Researcher: The site on this target is awkward chemically. Its helices offer greasy and aromatic surface, with Tyr113, Leu114, Phe124 and Phe148, but charges of both signs surround it: Arg62, Lys145 and Arg162 on one side of the ledger, Glu121 and Glu144 on the other. A binder has to cover the first without mishandling the second. The target is the endoribonuclease YbeY from Levilactobacillus brevis, and the binder is a 93-residue minibinder.
Target sequence: MDLEIYDKTQDGVPAEHVNLIQDVLQYAGKYLKLADNTEMSVTLMNNEDIHRINQQYRGVDRATDVISFAIEDDDEEAADFPLVMDDELAAEIPENIGDIFVSMDKVAEQADYLGHSYERELGFLVVHGFLHLNGYDHMEPEDEKVMFKLQADILDAYGLKR
Starting binder sequence: QRRRFRFDLDEDDLEDLFEFLMQLYKKLKKIADEGIDDDEDLIEDVFEDLSDEFDFEEILEFFEEYFEDNGGDLEYFAFYVEYKLRQAQEELQ

Backbone model:
Amino acid sequence: MDLEIYDKTQDGVPAEHVNLIQDVLQYAGKYLKLADNTEMSVTLMNNEDIHRINQQYRGVDRATDVISFAIEDDDEEAADFPLVMDDELAAEIPENIGDIFVSMDKVAEQADYLGHSYERELGFLVVHGFLHLNGYDHMEPEDEKVMFKLQADILDAYGLKR
Amino acid sequence: QRRRFRFDLDEDDLEDLFEFLMQLYKKLKKIADEGIDDDEDLIEDVFEDLSDEFDFEEILEFFEEYFEDNGGDLEYFAFYVEYKLRQAQEELQ
């Protein structure tokens, strides 16, 4: 998976945490069996910046921990390609699944009140955003069960215990 | 709004729910982290303790039934409670 990580925090994110995001999301991509040429980005920021984004794009006047911007399924691009293409040709077309924005301030705050390591909280939030990019949600009770079960399984298999 | 699972509680009840979920989660985490086999008796003790402290009979019954309906899997239940705790915190903001 082609993963771009941008650090827009005021003080910078330690390399060990950037490496954790890279490793856990590459693991999550393999766990879901995503194509090797799948593309996404992660942008790391502080509460002030994610608050502004949340207000501007979602109309919510508060900071949040993760915002996911999934690429809308553009059926026009899929419709421009013959459906009878063989699997090798289809695998050569990149799939951008979107972008996630993470507040590193929220990671620290939530790790503290939940009694988790910083690493477990960071892993939880990036996997959560990643699952949203893959079309999982938690709006209905049945969808919620599917999503959090999958999230729990990924974190446990990777080794990020609570 | 209809697409998000929410507790239909006023602000005072939502603060009480957050405290309930925090205590429930911390107790479950302690049991899970200790690796105790046959956690059902310990889970019953957790629900009894919380029923003595919180006047949340319907919510307590919901979580107890959820635990039982999913095979009494403590790790799964602890993660579910964590998930609900995060949702309650977001609504309090």

Modeller: One caution first. Poses and verdicts alike are computed: they express how good an interface is predicted to be, and no experiment backs them.

Researcher: Start with helix 1 of the binder. What happens to affinity with tryptophan in place of Phe18?

Modeller: Predicted affinity holds steady, so the starting design remains the best design so far. Neither the phenylalanine nor the tryptophan keeps a steady contact with the target. A larger aromatic ring probably changes little where there is nothing firm to press against.

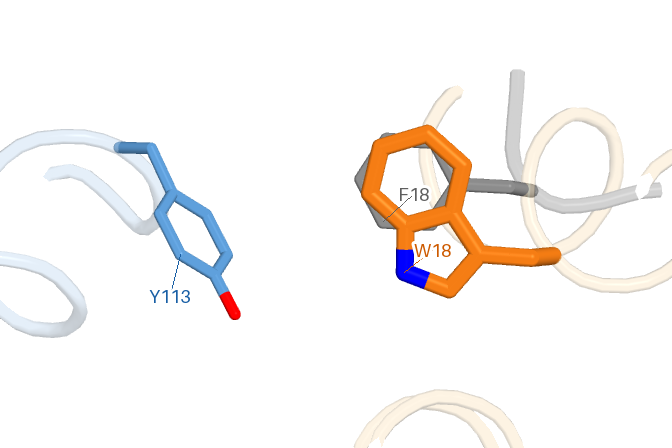
Tryptophan in place of Phe18, near the target's Tyr113, with the old side chain in gray, the new one in orange and the target in blue. In every panel, a dashed line is a polar contact in that particular model; the description keeps to bonds found in a majority of the models.

Researcher: Now three replacements together: tyrosine in place of Phe18, and, on helix 4, proline in place of Glu75 and asparagine in place of Gln87. How do you classify the effect?

Modeller: Unchanged, by prediction, and none is carried forward. Tyr18 just grazes the target's Tyr113. Pro75 gives up the salt bridge that Glu75 makes with the target's Arg162, while Asn87 keeps the hydrogen bond to Glu144. Elsewhere, the binder's Glu82 gains a hydrogen bond to the target's His116, which may help offset the lost bridge.

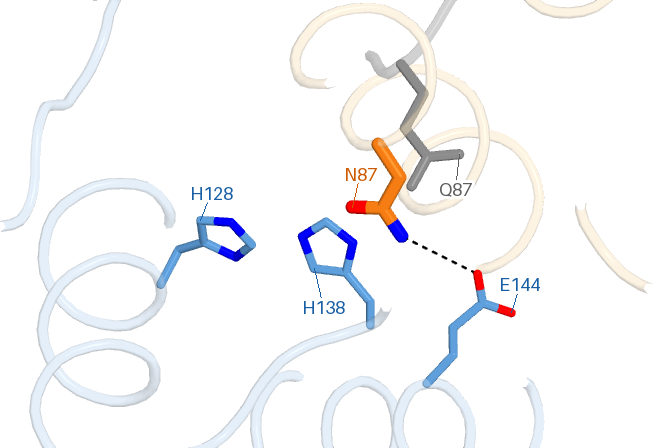
Asparagine in place of Gln87, with the target's His128, His138 and Glu144.

Researcher: What would you expect from arginine in place of Lys29 on helix 1, with phenylalanine in place of Tyr80 and glutamine in place of Arg86 on helix 4?

Modeller: Expect much weaker binding, on the predictions; the best design so far stays as it is. The model finds no pose it trusts, so there are no new contacts to read. Before the change, Lys29 hydrogen-bonds to the backbone of the target's Leu114 and Gly115, Tyr80 lies against Phe148, and Arg86 pairs with Glu121. Neutral Gln86 cannot form that last salt bridge, a plausible part of the loss, but the three replacements are not separated.

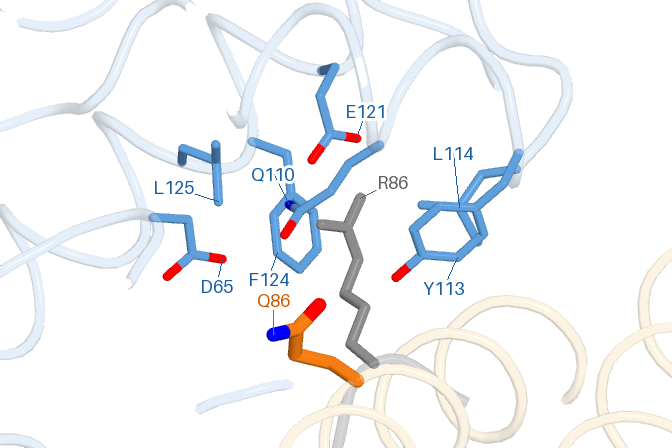
Glutamine in place of Arg86, laid onto the earlier design's pose, with the target's Asp65, Gln110, Tyr113, Leu114, Glu121, Phe124 and Leu125.

Researcher: Take methionine in place of Arg3 in the N-terminal loop, valine in place of Tyr76 and leucine in place of Gln89, the last two on helix 4. Does this design gain or lose affinity?

Modeller: Neither; predicted affinity is conserved, and the replacements are dropped. Residue 3 has no steady contact before or after. Tyr76 rests on the target's Phe148 and Lys149, whereas the smaller Val76 only brushes Phe148. Leu89 moves from Tyr113 to Gln110. The contacts don't show what makes up for the reduced contact at 76.

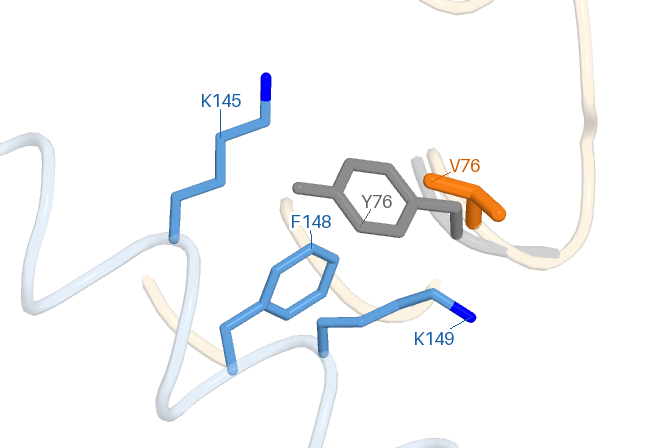
Valine in place of Tyr76, with the target's Lys145, Phe148 and Lys149.

Researcher: Does asparagine in place of Arg2, in the same N-terminal loop, compromise binding?

Modeller: No, binding is predicted to be intact, though no better, so Arg2 stays for now. Neither side chain holds a steady contact with the target. Losing a positive charge here seems to matter little, probably because it has no partner.

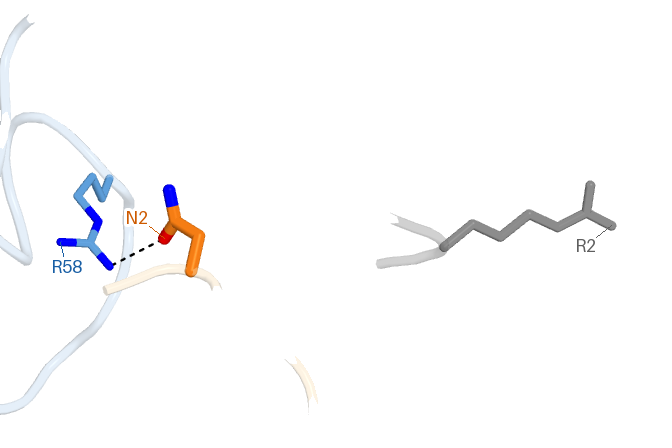
Asparagine in place of Arg2, with the old binder laid onto the new pose, near the target's Arg58.

Researcher: Combine that Arg2 to asparagine replacement with phenylalanine in place of Tyr66 on helix 3 and methionine in place of Phe79 on helix 4. Where does this design stand?

Modeller: Ahead of the reference, by prediction. All three replacements carry forward as the best design so far. Phe79 covers the target's Phe124, Phe148, Gln151, Ala152 and Leu155; Met79 keeps Phe148 and Ala152 and adds Arg162. Phe66 trades contact with Lys145 for a light touch on Phe148. Asparagine at 2 is neutral alone, so the gain probably involves 66, 79 or the combination. The contact list, shorter at 79, doesn't explain it.

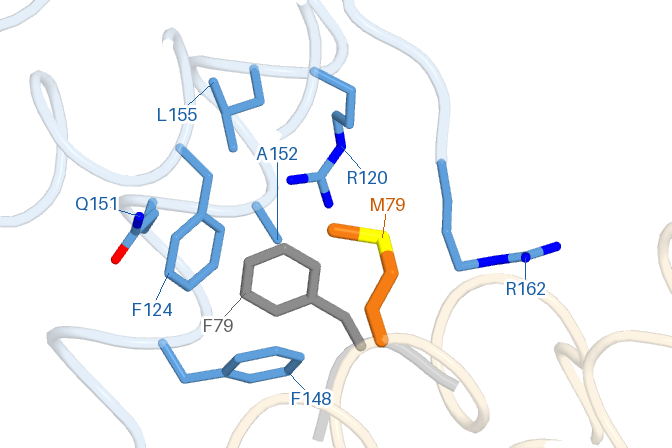
Methionine in place of Phe79, with the target's Arg120, Phe124, Phe148, Gln151, Ala152, Leu155 and Arg162.

Researcher: What happens to affinity with lysine in place of Glu75 and proline in place of Lys84, both on helix 4, plus arginine in place of Gln93 in the C-terminal loop?

Modeller: Predicted affinity falls, and by a large margin; nothing is kept. Again there is no trustworthy pose. Glu75 pairs with the target's Arg162, Lys84 with Glu144, and Gln93 lies against Arg62. Lys75 and Arg93 would bring positive charge towards target arginines, a likely source of repulsion, though Pro84 could equally be to blame.

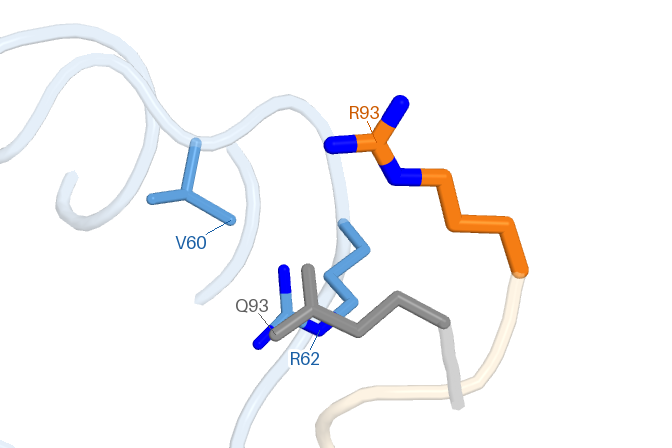
Arginine in place of Gln93, laid onto the earlier design's pose, with the target's Val60 and Arg62.

Researcher: Return to position 79 alone. How do you classify threonine in place of Met79?

Modeller: Decreased, by prediction, so Met79 stays. Thr79 still touches the target's Phe148 and gains a hydrogen bond to Arg162, but loses Ala152. Threonine is smaller and more polar than methionine, so it probably covers this greasy patch less well, and the new hydrogen bond doesn't make up for that.

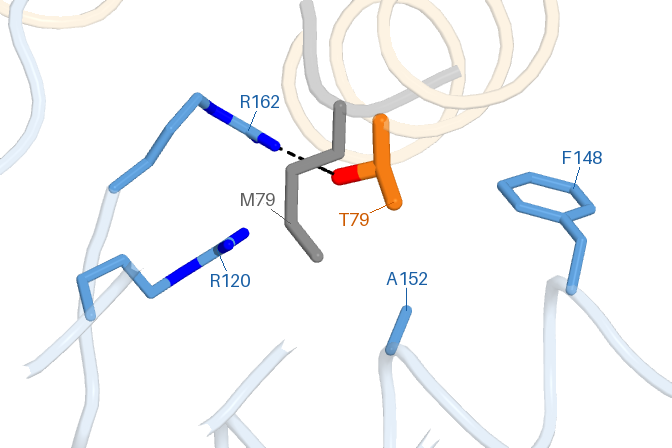
Threonine in place of Met79, with the target's Arg120, Phe148, Ala152 and Arg162.

Researcher: What would you expect from glutamate in place of Arg4, a reversal of charge in the N-terminal loop?

Modeller: Expect roughly unchanged binding, on the predictions; Arg4 is retained. Both side chains lie against the target's Pro141. Proline's side chain is uncharged, which may be why the sign at position 4 makes so little difference in this pose.

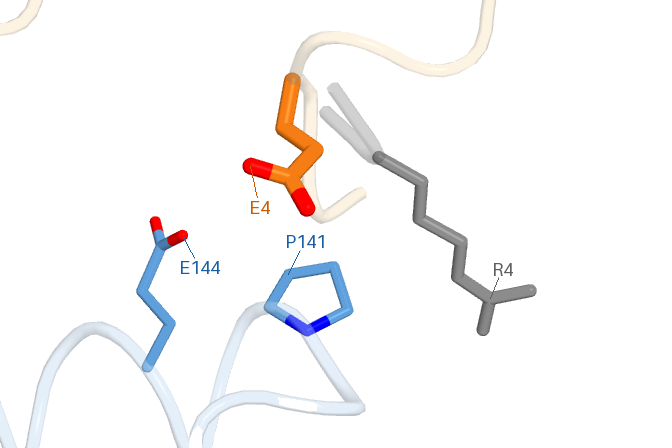
Glutamate in place of Arg4, with the target's Pro141 and Glu144.

Researcher: Now arginine in place of Lys29 on helix 1, with tryptophan in place of Tyr80 and tyrosine in place of Leu85 on helix 4. Gain or loss?

Modeller: It loses affinity, and heavily, in the predictions, so the best design so far is unchanged. Yet Arg29 keeps the hydrogen bond to the backbone of the target's Gly115. Trp80 loses the one Tyr80 makes to Glu144 but still lies on Phe148, and Tyr85 gains contact with Tyr113 and Leu114. Those contacts don't account for so large a drop, and the replacements can't be told apart.

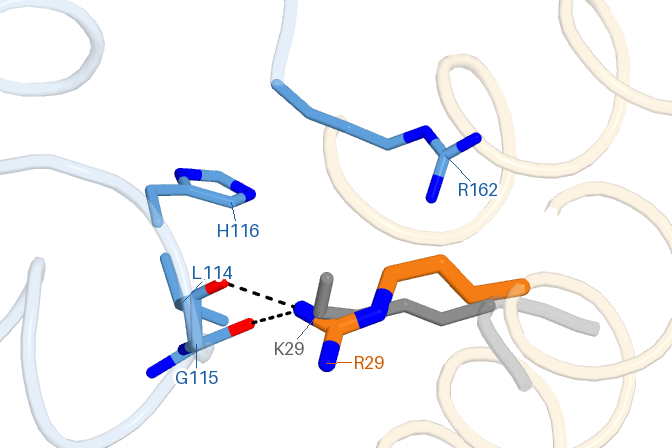
Arginine in place of Lys29, with the target's Leu114, Gly115, His116 and Arg162.

Researcher: Does serine in place of Gln89, on helix 4, compromise binding?

Modeller: It doesn't; it strengthens predicted binding. Ser89 carries forward, alongside Asn2, Phe66 and Met79. The serine gives up glutamine's hydrogen bond to the target's Tyr113 but still rests against that ring. Meanwhile the binder's Phe18 settles on Tyr113, and its Arg4 reaches Met139, including a hydrogen bond to the backbone. A smaller side chain may simply leave more room around Tyr113.

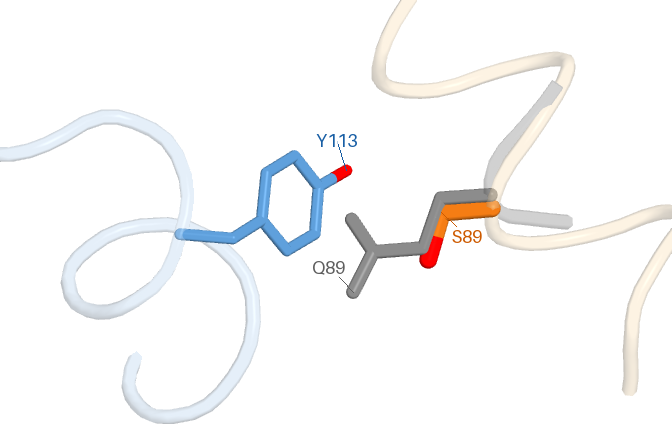
Serine in place of Gln89, with the old binder laid onto the new pose, beside the target's Tyr113.

Researcher: Where does a design with glutamate in place of Asp45 on helix 2, and isoleucine in place of Ala78 and phenylalanine in place of Glu90 on helix 4, stand?

Modeller: Behind the reference, by prediction, and not adopted. Glu90 forms a salt bridge with the target's Arg62 and hydrogen bonds to Thr64 and the backbone of Asp65. Phe90 only lies against Arg62 and Thr64, and its uncharged ring cannot replace the salt bridge, a likely cost. Ile78 gains contact with Arg162, while residue 45 has no steady contact either way. The three remain unseparated.

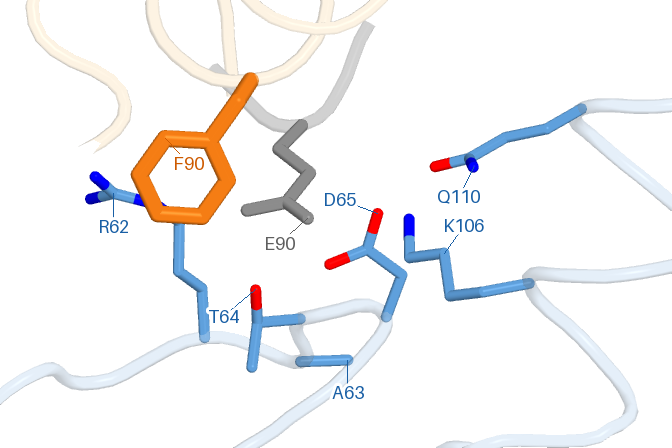
Phenylalanine in place of Glu90, with the target's Arg62, Ala63, Thr64, Asp65, Lys106 and Gln110.

Researcher: What happens to affinity with serine in place of Gln1, at the very start of the binder?

Modeller: Predicted affinity holds steady, and Gln1 stays. Neither residue makes a steady contact with the target. The neighbouring Asn2 and Arg4 lose some contact with Pro141 and Met139, apparently without much consequence.

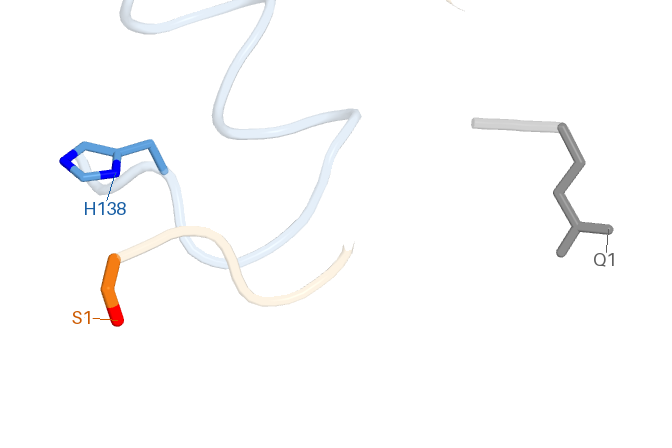
Serine in place of Gln1, with the old binder laid onto the new pose, near the target's His138.

Researcher: Classify this one: glycine in place of Asp8 in a loop, leucine in place of Tyr25 on helix 1, and valine in place of Asn70 on helix 3.

Modeller: Decreased, by prediction; none is kept. Tyr25 lies on the target's Leu114 and hydrogen-bonds to His116 and Arg162. Leu25 keeps only a glancing touch on Leu114 and, with no polar group on its side chain, cannot replace those hydrogen bonds. That probably contributes, but the whole pose shifts and two other residues change with it.

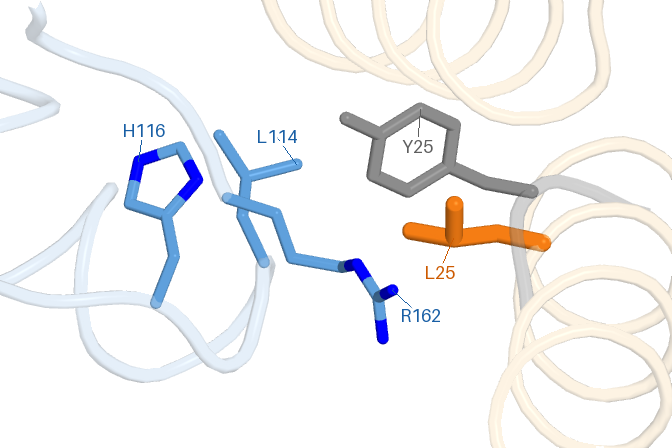
Leucine in place of Tyr25, with the target's Leu114, His116 and Arg162.

Researcher: What would you expect from tryptophan in place of Phe18 on helix 1, aspartate in place of Glu44 on helix 2 and aspartate in place of Tyr83 on helix 4?

Modeller: Expect roughly unchanged binding, on the predictions, so the best design so far stands. Trp18 loses Phe18's contact with the target's Tyr113. Asp83 keeps Phe148, loses His138 and sits near the like-charged Glu144. Position 44 touches nothing steadily. The binder's Asp73 gains a salt bridge with the target's Lys145, which may offset those losses.

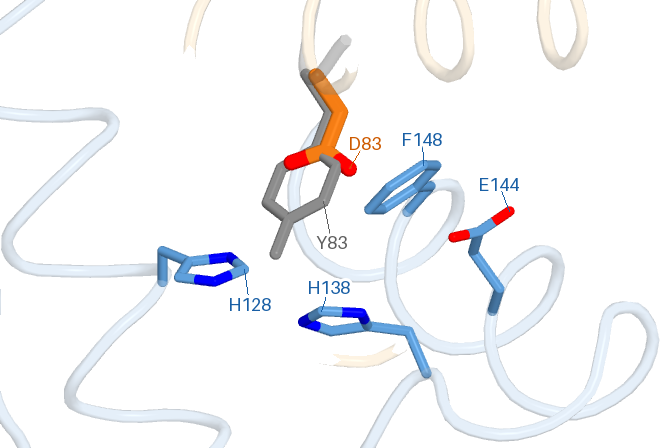
Aspartate in place of Tyr83, with the target's His128, His138, Glu144 and Phe148.

Researcher: Does a design with serine in place of Gln1, tryptophan in place of Phe18 and leucine in place of Phe47, on helix 2, gain or lose affinity?

Modeller: It loses affinity, by prediction, and is set aside. The pose shifts, and the binder's Arg4 lets go of Met139. Serine at 1 is neutral alone, and tryptophan at 18 is tolerated in the previous design, so suspicion falls on Leu47 or the combination. Residue 47 has no steady target contact before or after, so any effect there would have to be indirect.

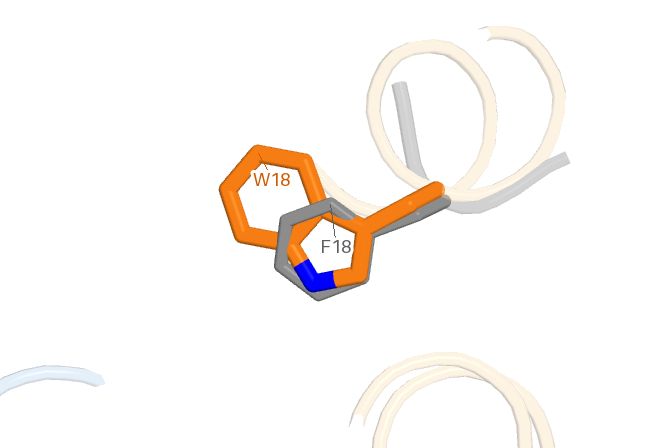
Tryptophan in place of Phe18, with the old binder laid onto the new pose and no target residue close enough to be drawn.

Researcher: Does glutamate in place of Asp73, in the loop before helix 4, compromise binding?

Modeller: Yes, predicted binding is compromised, and Asp73 stays. The charge is the same, but the longer Glu73 loses even the light touch Asp73 has on the target's Lys145. Tyr25 also loses its hydrogen bonds to His116 and Arg162, and Arg4 loses the one to Met139's backbone. Side-chain length, not charge, is the likely trigger.

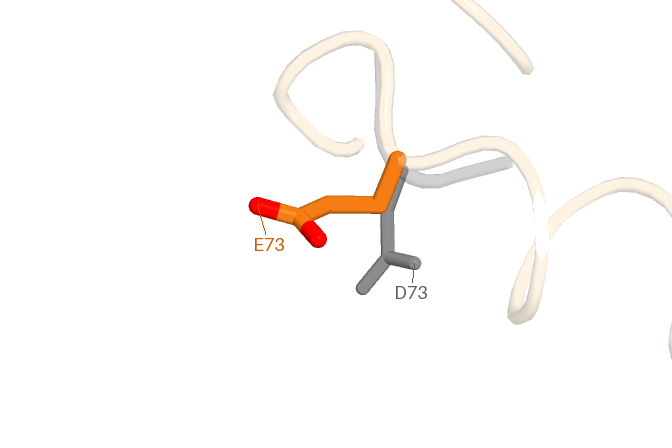
Glutamate in place of Asp73, with the old binder laid onto the new pose and no target residue close enough to be drawn.

Researcher: Which design stands at the end?

Modeller: The one carrying asparagine at 2, phenylalanine at 66, methionine at 79 and serine at 89. It is predicted to bind far better than the starting design, through an interface the model is confident in.
Final binder sequence: QNRRFRFDLDEDDLEDLFEFLMQLYKKLKKIADEGIDDDEDLIEDVFEDLSDEFDFEEILEFFEEFFEDNGGDLEYFAMYVEYKLRQASEELQ

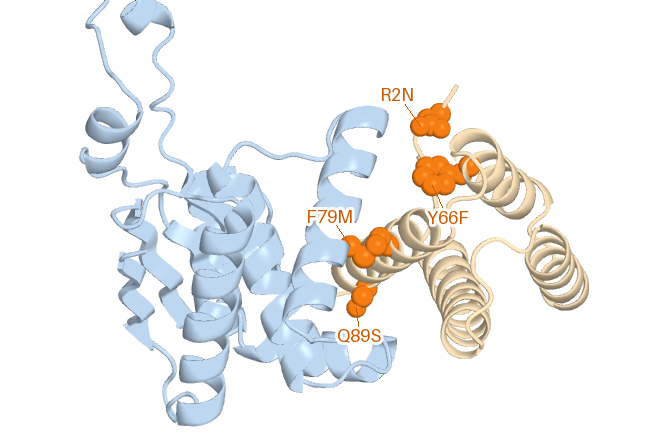
The whole final complex, with the target in pale blue, the binder in pale orange and the side chains that differ from the start as orange spheres.

Researcher: So what does this target want from a binder?

Modeller: The predictions favor a greasy, flexible side chain at 79, against the target's Phe148: methionine beats threonine in a direct comparison, and probably phenylalanine, though that change came with others. At 89, beside Tyr113, they favor small, polar serine over glutamine. At 73, near Lys145, they favor aspartate over the longer glutamate.

Other positions carry more doubt, because their replacements came in groups. Tyrosine at 25 offers both ring and hydrogen bonds to Leu114, His116 and Arg162. Glutamate at 90 answers Arg62, and arginine at 86 answers Glu121. Lysine at 29 looks worth keeping, since both designs with arginine there fall far behind, though each also alters Tyr80.

Positions 1, 2 and 4 tolerate change when tested alone, and 18, 76 and 83 do so within groups. What to avoid is adding positive charge opposite Arg62 or Arg162, trading charged partners for greasy ones at the edges, and shrinking the greasy contact on Phe148 at 79.